The binder covers a largely hydrophobic surface on a cohesin domain-containing protein from an Acidobacteriota bacterium. The patch takes in an exposed strand edge, a neighbouring loop and a short helical stretch.

Target sequence: MVIAALVVGGFLATSCSDTDARVTATGPTTLAFEPASAFFNVSPSTVFAQTVRPSFCPAFPPFTAVLDLSISAGSLSLSVTDITVRFVDTFGVSMPQVTLPAPVMTTQFGSALVQARQTRVFPLSLGLGCATGQQGTATVIVVFRDSNGRMSSGQVMAFIR

Starting binder, an 89-residue minibinder: MSSEEIIKEIAEEVKELLEKGILRLEDGELFIDPDKEAPFTIFMLSPKENSRIIAIIGKKNNLYLQTKDGKVFHLYVNEDKELLIEEVL

Modelled complex:
Amino acid sequence: MVIAALVVGGFLATSCSDTDARVTATGPTTLAFEPASAFFNVSPSTVFAQTVRPSFCPAFPPFTAVLDLSISAGSLSLSVTDITVRFVDTFGVSMPQVTLPAPVMTTQFGSALVQARQTRVFPLSLGLGCATGQQGTATVIVVFRDSNGRMSSGQVMAFIR
Amino acid sequence: MSSEEIIKEIAEEVKELLEKGILRLEDGELFIDPDKEAPFTIFMLSPKENSRIIAIIGKKNNLYLQTKDGKVFHLYVNEDKELLIEEVL
């Protein structure tokens, strides 16, 4: 007597709607649209530091590094909510993170809006030294909200020499 | 510590930054020495500094001080060329 016992787990799972996985969206409209895309760039990607004179630092001369943060919006406009900068030298010595205060974003840039399909440039001058070597990596972290209310983030790096 | 006492301590640190030449007040212009004409500067102070202020942010005549505990103080020059400090709420 040949009895093939086939387990029909898929049939039982589809025989009623009780297995409907509730789709949970992090924002009210994101399920209807692809997530907004953004492209981040720093220019130049290798920045030559400029030593400050006279030096006010006891151990390492202070320096500046000038770079442009470019933010390119995809299909949705973006509002930049935070820009965070950190620096780590080639010996692994780091500075405390600095997050730009909201009043600075408003005063310096007027608005933090990047219109859909546009590129906006945020010029930055980083002043460092005193406790770190001149060579290292600056990381710029951008938090933004798209016009559908979705929050996201991205980061870019520049090498400082 | 009261807000009045905190602002007094910040004012003393600003005085020290001026004496060291990190901050400059010349002819009614307030700026960070390394890059006076920069359109926007983030000057990160060493974590080894024994001070409350960890960064000076902004451009000439309109600077912000960020502290270790996350407070922000606006440092600016008024039309009478006076240096003012106020906590940003």
């Amino acid at each position: 007597m040949v009895i093939a016992a086939l387990v029909v787990g898929g049939f039982l799972a589809t025989s009623c709607s009780d297995t409907d996985a509730r789709v949970t969206a992090t924002g009210p409209t994101t399920l209807a649209f692809e997530p907004a895309s953004a492209f981040f760039n720093v220019s130049p990607s290798t920045v030559f530091a400029q030593t400050v004179r006279p030096s006010f630092c006891p151990a390492f001369p202070p320096f500046t590094a000038v770079l442009d943060l470019s933010i390119s919006a995809g299909s949705l406009s973006l509002s930049v909510t935070d820009i965070t900068v950190r620096f780590v030298d080639t010996f692994g010595v780091s500075m405390p993170q600095v997050t730009l205060p909201a009043p600075v974003m408003t005063t310096q840039f007027g608005s933090a809006l990047v219109q859909a399909r546009q590129t906006r440039v945020f010029p930055l001058s980083l002043g460092l030294g005193c406790a770190t070597g001149q060579q290292g990596t600056a990381t710029v972290i951008v938090v933004f909200r798209d016009s559908n209310g979705r929050m996201s983030s991205g980061q870019v790096m520049a090498f400082i020499r | 510590m009261s807000s009045e006492e905190i602002i007094k301590e910040i004012a003393e640190e600003v005085k020290e930054l001026l004496e060291k030449g990190i901050l400059r007040l010349e002819d009614g212009e307030l700026f960070i020495d390394p890059d006076k004409e920069a359109p926007f500067t983030i000057f990160m102070l060493s974590p080894k500094e024994n001070s409350r202020i960890i960064a000076i942010i902004g451009k000439k005549n309109n600077l912000y001080l960020q502290t270790k505990d996350g407070k922000v103080f606006h440092l600016y020059v008024n039309e009478d060329k006076e240096l003012l400090i106020e906590e940003v709420l």

At the start, the binder's third strand pairs with target S125 and G127, and the following strands lie against the target from P96 to V104. Each design is compared with the parent, the best binder up to that point. All structures and effects here come from computational prediction, so real binding could differ.

Design 1 changes P to S at position 39 and F to N at position 40. Predicted affinity is essentially unchanged. Binder position 39 loses its backbone hydrogen bond to target Q108, and N40 gives up the ring's contacts with target L100, V104, Q108 and L124, keeping F109. It also hydrogen bonds to the backbone of target P123 and pairs with S125, which may offset the lost packing. The parent stays.

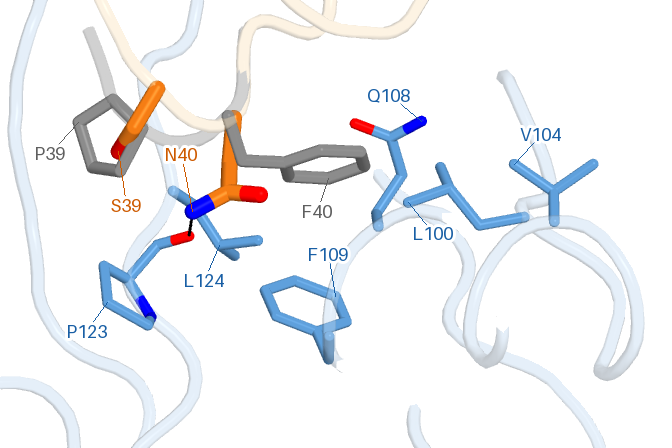
Binder F to N at 40 and P to S at 39 near target L100, Q108 and F109, with old side chains gray, new ones orange and target residues blue. These views use one predicted model apiece and draw its polar contacts as dashes; the text follows the consensus of the predictions, so the two can differ.

Design 2 changes K to R at position 20 and I to Y at position 42, and predicted affinity decreases. Binder position 20 remains marginal. Y42 keeps the backbone pairing and the contact with target L126, but loses V98 and L100, suggesting that the ring suits this site less well than a compact aliphatic group.

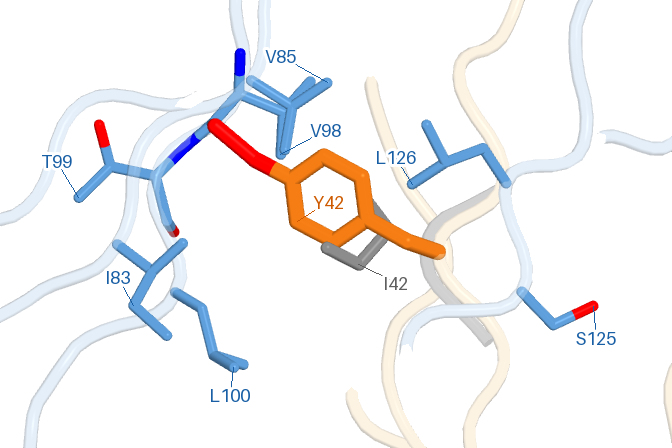
I to Y at binder position 42 near target V98, L100 and L126, with the old binder overlaid on the new pose.

Design 3, with D to R at position 33 and I to W at position 42, also lowers predicted affinity. Binder R33 reaches target P54, while W42 keeps the isoleucine's contacts and adds target I83, T84, V85 and T99. The extra contact brings no benefit, perhaps because the bulky ring crowds the site.

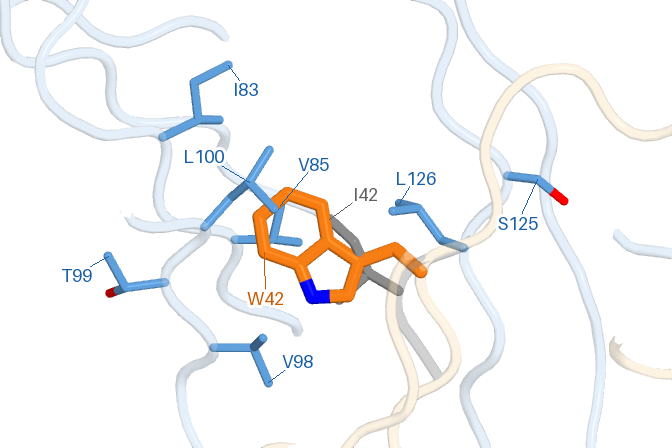
I to W at binder position 42 among target I83, V85, V98 and L126.

Design 4 makes A to N at position 55 and V to T at position 72. The result is a decrease in predicted affinity. Binder N55 puts a polar amide against target V98, T72 no longer holds target P101, and binder Y64 loses target V104. These changes probably outweigh the new contacts that binder F43 and M44 make around target G129.

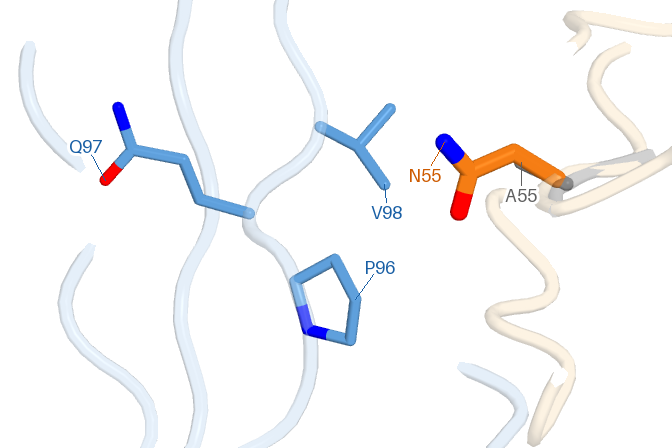
A to N at binder position 55 beside target P96 and V98, with the old binder overlaid on the new pose.

Design 5 changes D to L at position 35 and Q to M at position 66, and predicted affinity increases. Binder L35 rests on target T64, which the aspartate only grazed. M66 trades a hydrogen bond to the target T99 backbone for packing against V98, T99 and P101. Binder F43 and M44 also extend their hold to target G129. Both new side chains plausibly suit these mostly nonpolar surroundings, though their shares cannot be separated. This becomes the parent.

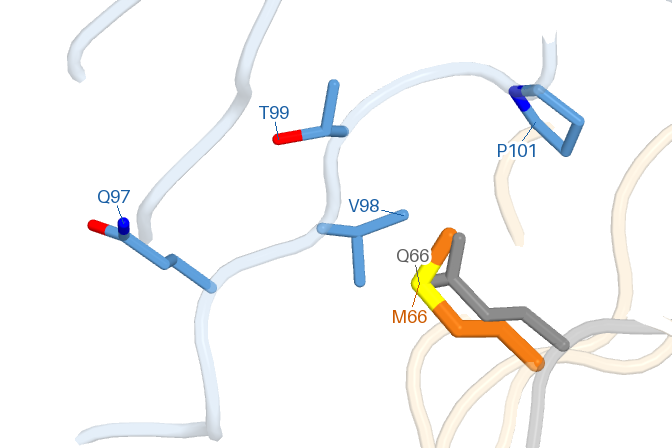
Q to M at binder position 66 beside target V98, T99 and P101.

Design 6 makes F to I at position 40 and F to L at position 43. Predicted affinity falls. Binder I40 leaves target L100 and V104, touching Q108 and F109 instead. L43 gains target F56 but loses P62, L128 and G129, and binder M44 stops pairing with G129. The smaller side chains seem to cover the strand's surroundings less well.

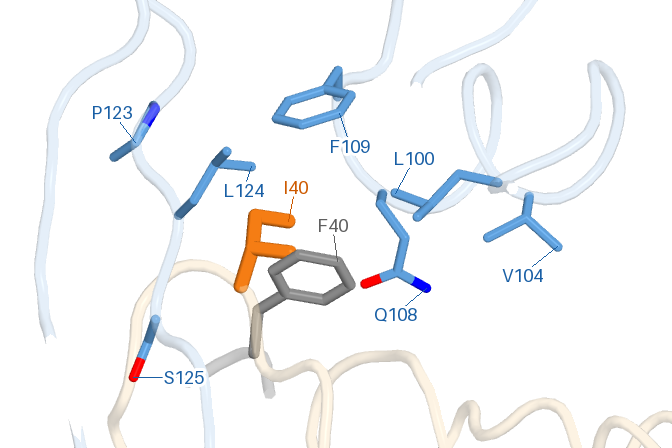
F to I at binder position 40 near target L100, V104 and F109.

With G to A at position 21 and A to F at position 55, design 7 shows a decrease in predicted affinity. Binder A21 makes no lasting contact. F55 spreads over target P96, Q97 and V98, but binder I42 loses V98 and F43 loses L128 and G129. The ring may gain its contacts at the paired strand's expense.

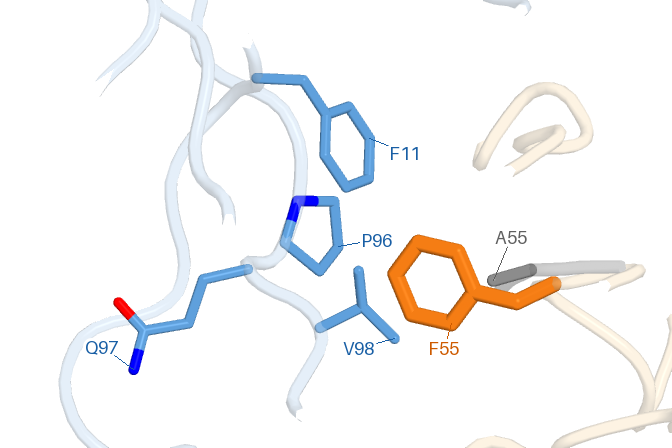
A to F at binder position 55 beside target P96, Q97 and V98.

Design 8 changes T to S at position 41 and M to P at position 44. Predicted affinity decreases. Binder position 41 is peripheral in either form. P44 still touches target M95, V98 and L128, but loses V85 and the pairing with G127 and G129, and the binder shifts. Proline has no backbone NH to donate, a likely reason the pairing breaks.

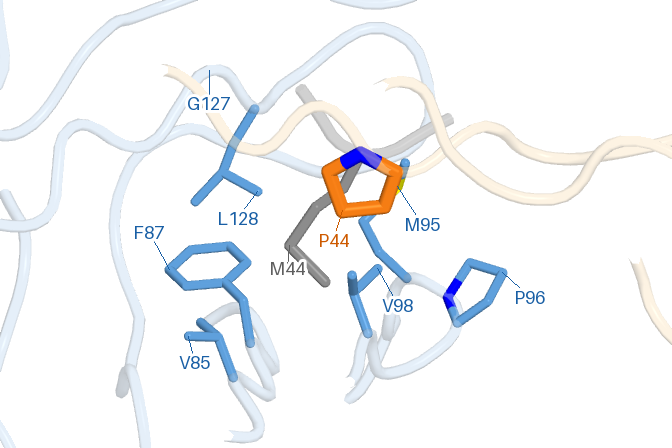
M to P at binder position 44 near target V85, M95, G127 and L128.

Design 9 makes F to M at position 40 and A to L at position 55, and predicted affinity decreases sharply. In the parent, these binder positions sit against target L100 and V104, and against V98, respectively. The new complex cannot be placed reliably, so no contacts can explain the drop.

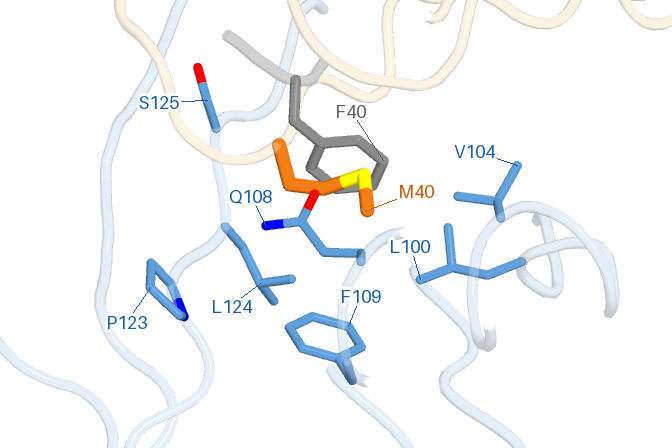
F to M at binder position 40, shown with target L100, V104 and Q108.

In design 10, P to E at position 34 and F to S at position 43 reduce predicted affinity. Binder E34 keeps target V52 and forms a salt bridge with R53. S43, however, only brushes target G127, and binder M44 loses its G129 pairing. An exposed charge pair probably cannot repay the loss of the ring's packing.

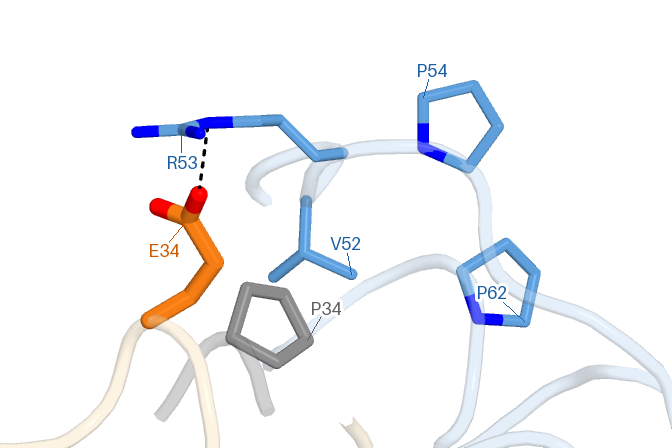
P to E at binder position 34 near target V52 and R53.

Design 11 changes F to V at position 43 and Y to L at position 64. Predicted affinity goes down. Binder V43 hardly reaches the target, L64 keeps target V104 but loses P103, and the binder moves. Each replacement of F43 has coincided with binder M44 losing target G129, suggesting that the ring steadies this end of the strand.

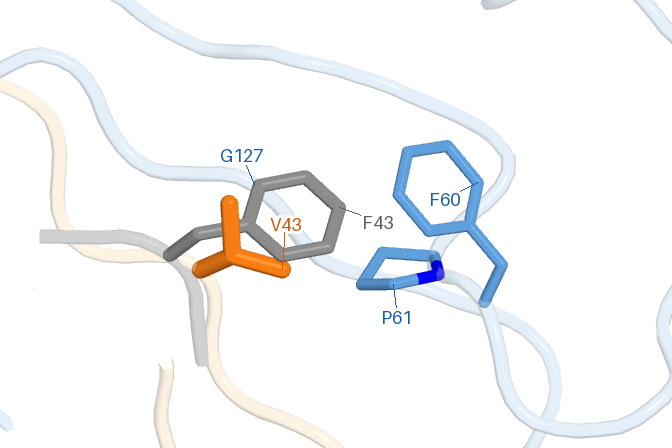
F to V at binder position 43 near target F60, P61 and G127, with the old binder overlaid on the new pose.

Design 12 combines L to E at position 35 with M to P at position 44, giving a large decrease in predicted affinity. Proline again removes the pairing with target G127 and G129 as the binder shifts. Binder E35 also lets go of target T64, which may explain why the drop exceeds that of design 8.

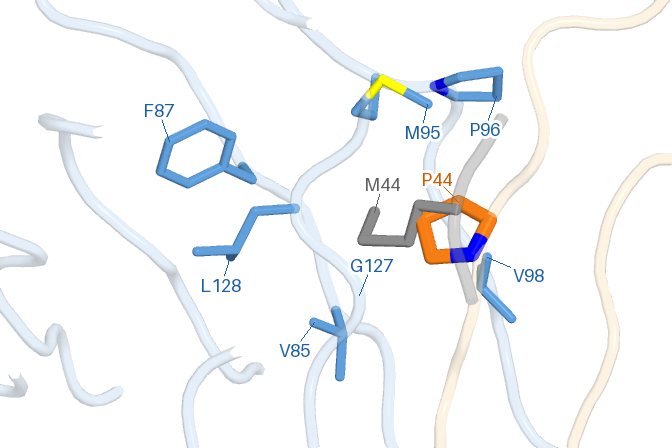
M to P at binder position 44 beside target M95, V98 and G127.

Design 13 makes A to E at position 38 and I to L at position 57. Predicted affinity increases. The alanine had no lasting contact, whereas binder E38 lies against target S125 and hydrogen bonds to it. L57 swaps target V98 for L100 while keeping P101 and V104, and binder F40 gains target L124 and backbone pairing with S125. The gain may reflect firmer anchoring of this end of the strand, through either mutation or both. This is the new parent.

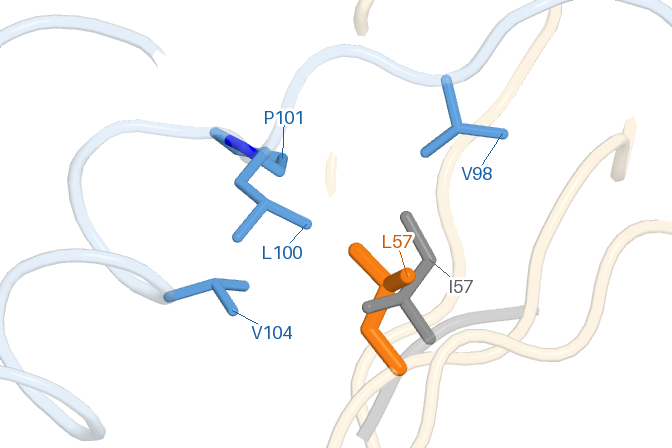
I to L at binder position 57 near target V98, L100, P101 and V104.

Design 14 changes F to I at position 40 and L to A at position 45, and predicted affinity drops steeply. Binder A45 touches target C130, but I40 loses the ring's packing on target L100, V104 and L124. The binder shifts, its T41 takes over the pairing with target S125, and E38 loses its hydrogen bond. This looks like a slip in strand register.

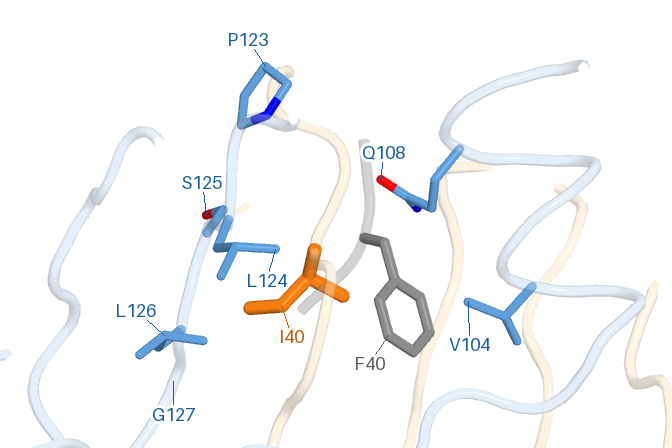
F to I at binder position 40 near target V104, Q108 and S125.

Design 15 has K to M at position 20 and A to R at position 55. A large decrease in predicted affinity follows. Binder position 20 still only skims target F56. R55 keeps target V98 and hydrogen bonds to the P96 backbone, while binder P34 loses target V52. These modest changes do not explain the size of the drop, although a long charged side chain may fit poorly beside V98.

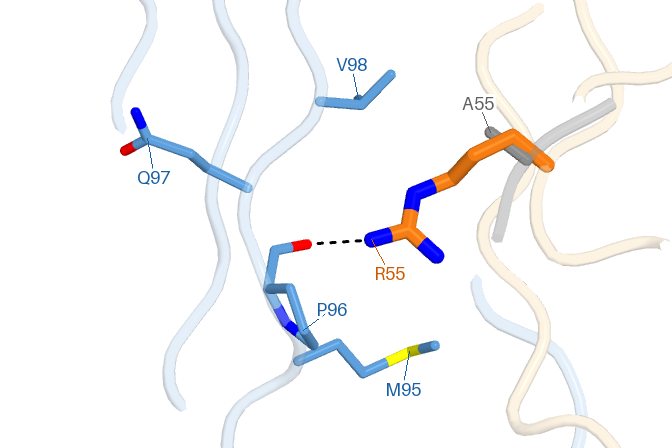
A to R at binder position 55 beside target P96 and V98.

Design 16 makes T to S at position 41 and L to A at position 65, and predicted affinity increases. Binder S41 only grazes target S125, as threonine did, and position 65 has no lasting target contact in either form. Binder L57 loses target P101, so the contacts offer no explanation for the gain. Both mutations are kept.

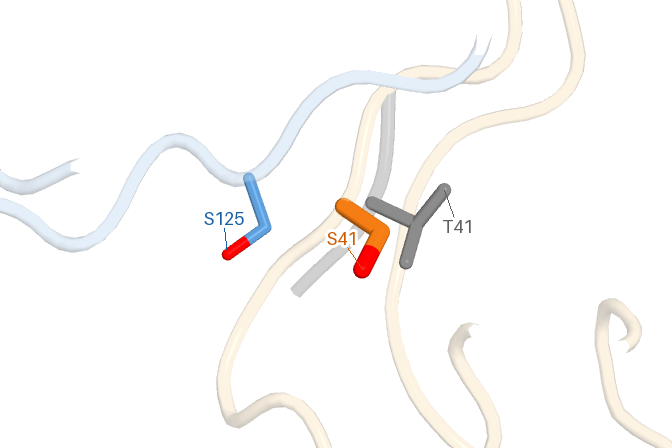
T to S at binder position 41 beside target S125.

Design 16 is the best overall, with a confidently modelled interface and a predicted affinity far above the start. It carries L35, E38, S41, L57, A65 and M66.

Final binder: MSSEEIIKEIAEEVKELLEKGILRLEDGELFIDPLKEEPFSIFMLSPKENSRIIAILGKKNNLYAMTKDGKVFHLYVNEDKELLIEEVL

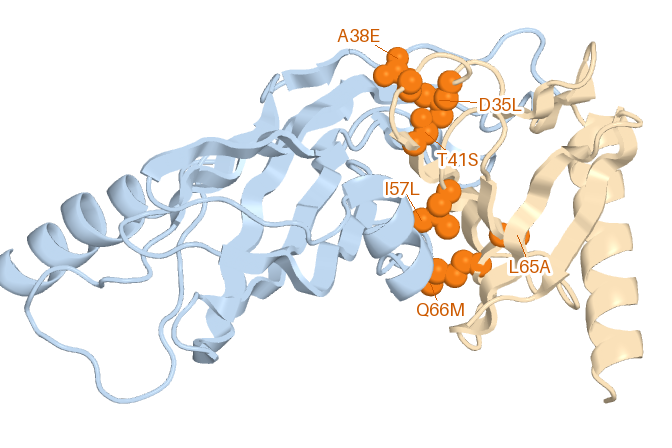
The final complex, with the target pale blue, the binder pale orange and side chains that differ from the start as orange spheres.

The predictions favor a binder strand whose positions 40, 42 and 44 pair with target S125, G127 and G129. Along it, they favor a mid-sized aliphatic I42 against target V98, L100 and L126, an aromatic F43 over G127 to G129, and a flexible M44 reaching V85 and M95. Binder F40 fits against target L100 and V104, although asparagine was tolerated there alongside S39 in the starting background.

Around the strand, the favored binder has a small A55 against target V98, nonpolar L57, M66 and V72 over L100 and P101, L35 on T64, and E38 hydrogen bonding to S125. The predictions argue against proline at 44, aromatics at 42, smaller residues at 43, isoleucine or methionine at 40, and anything larger than alanine at 55. Because the mutations came in pairs, these preferences are inferred from patterns, and no single mutation's effect is isolated.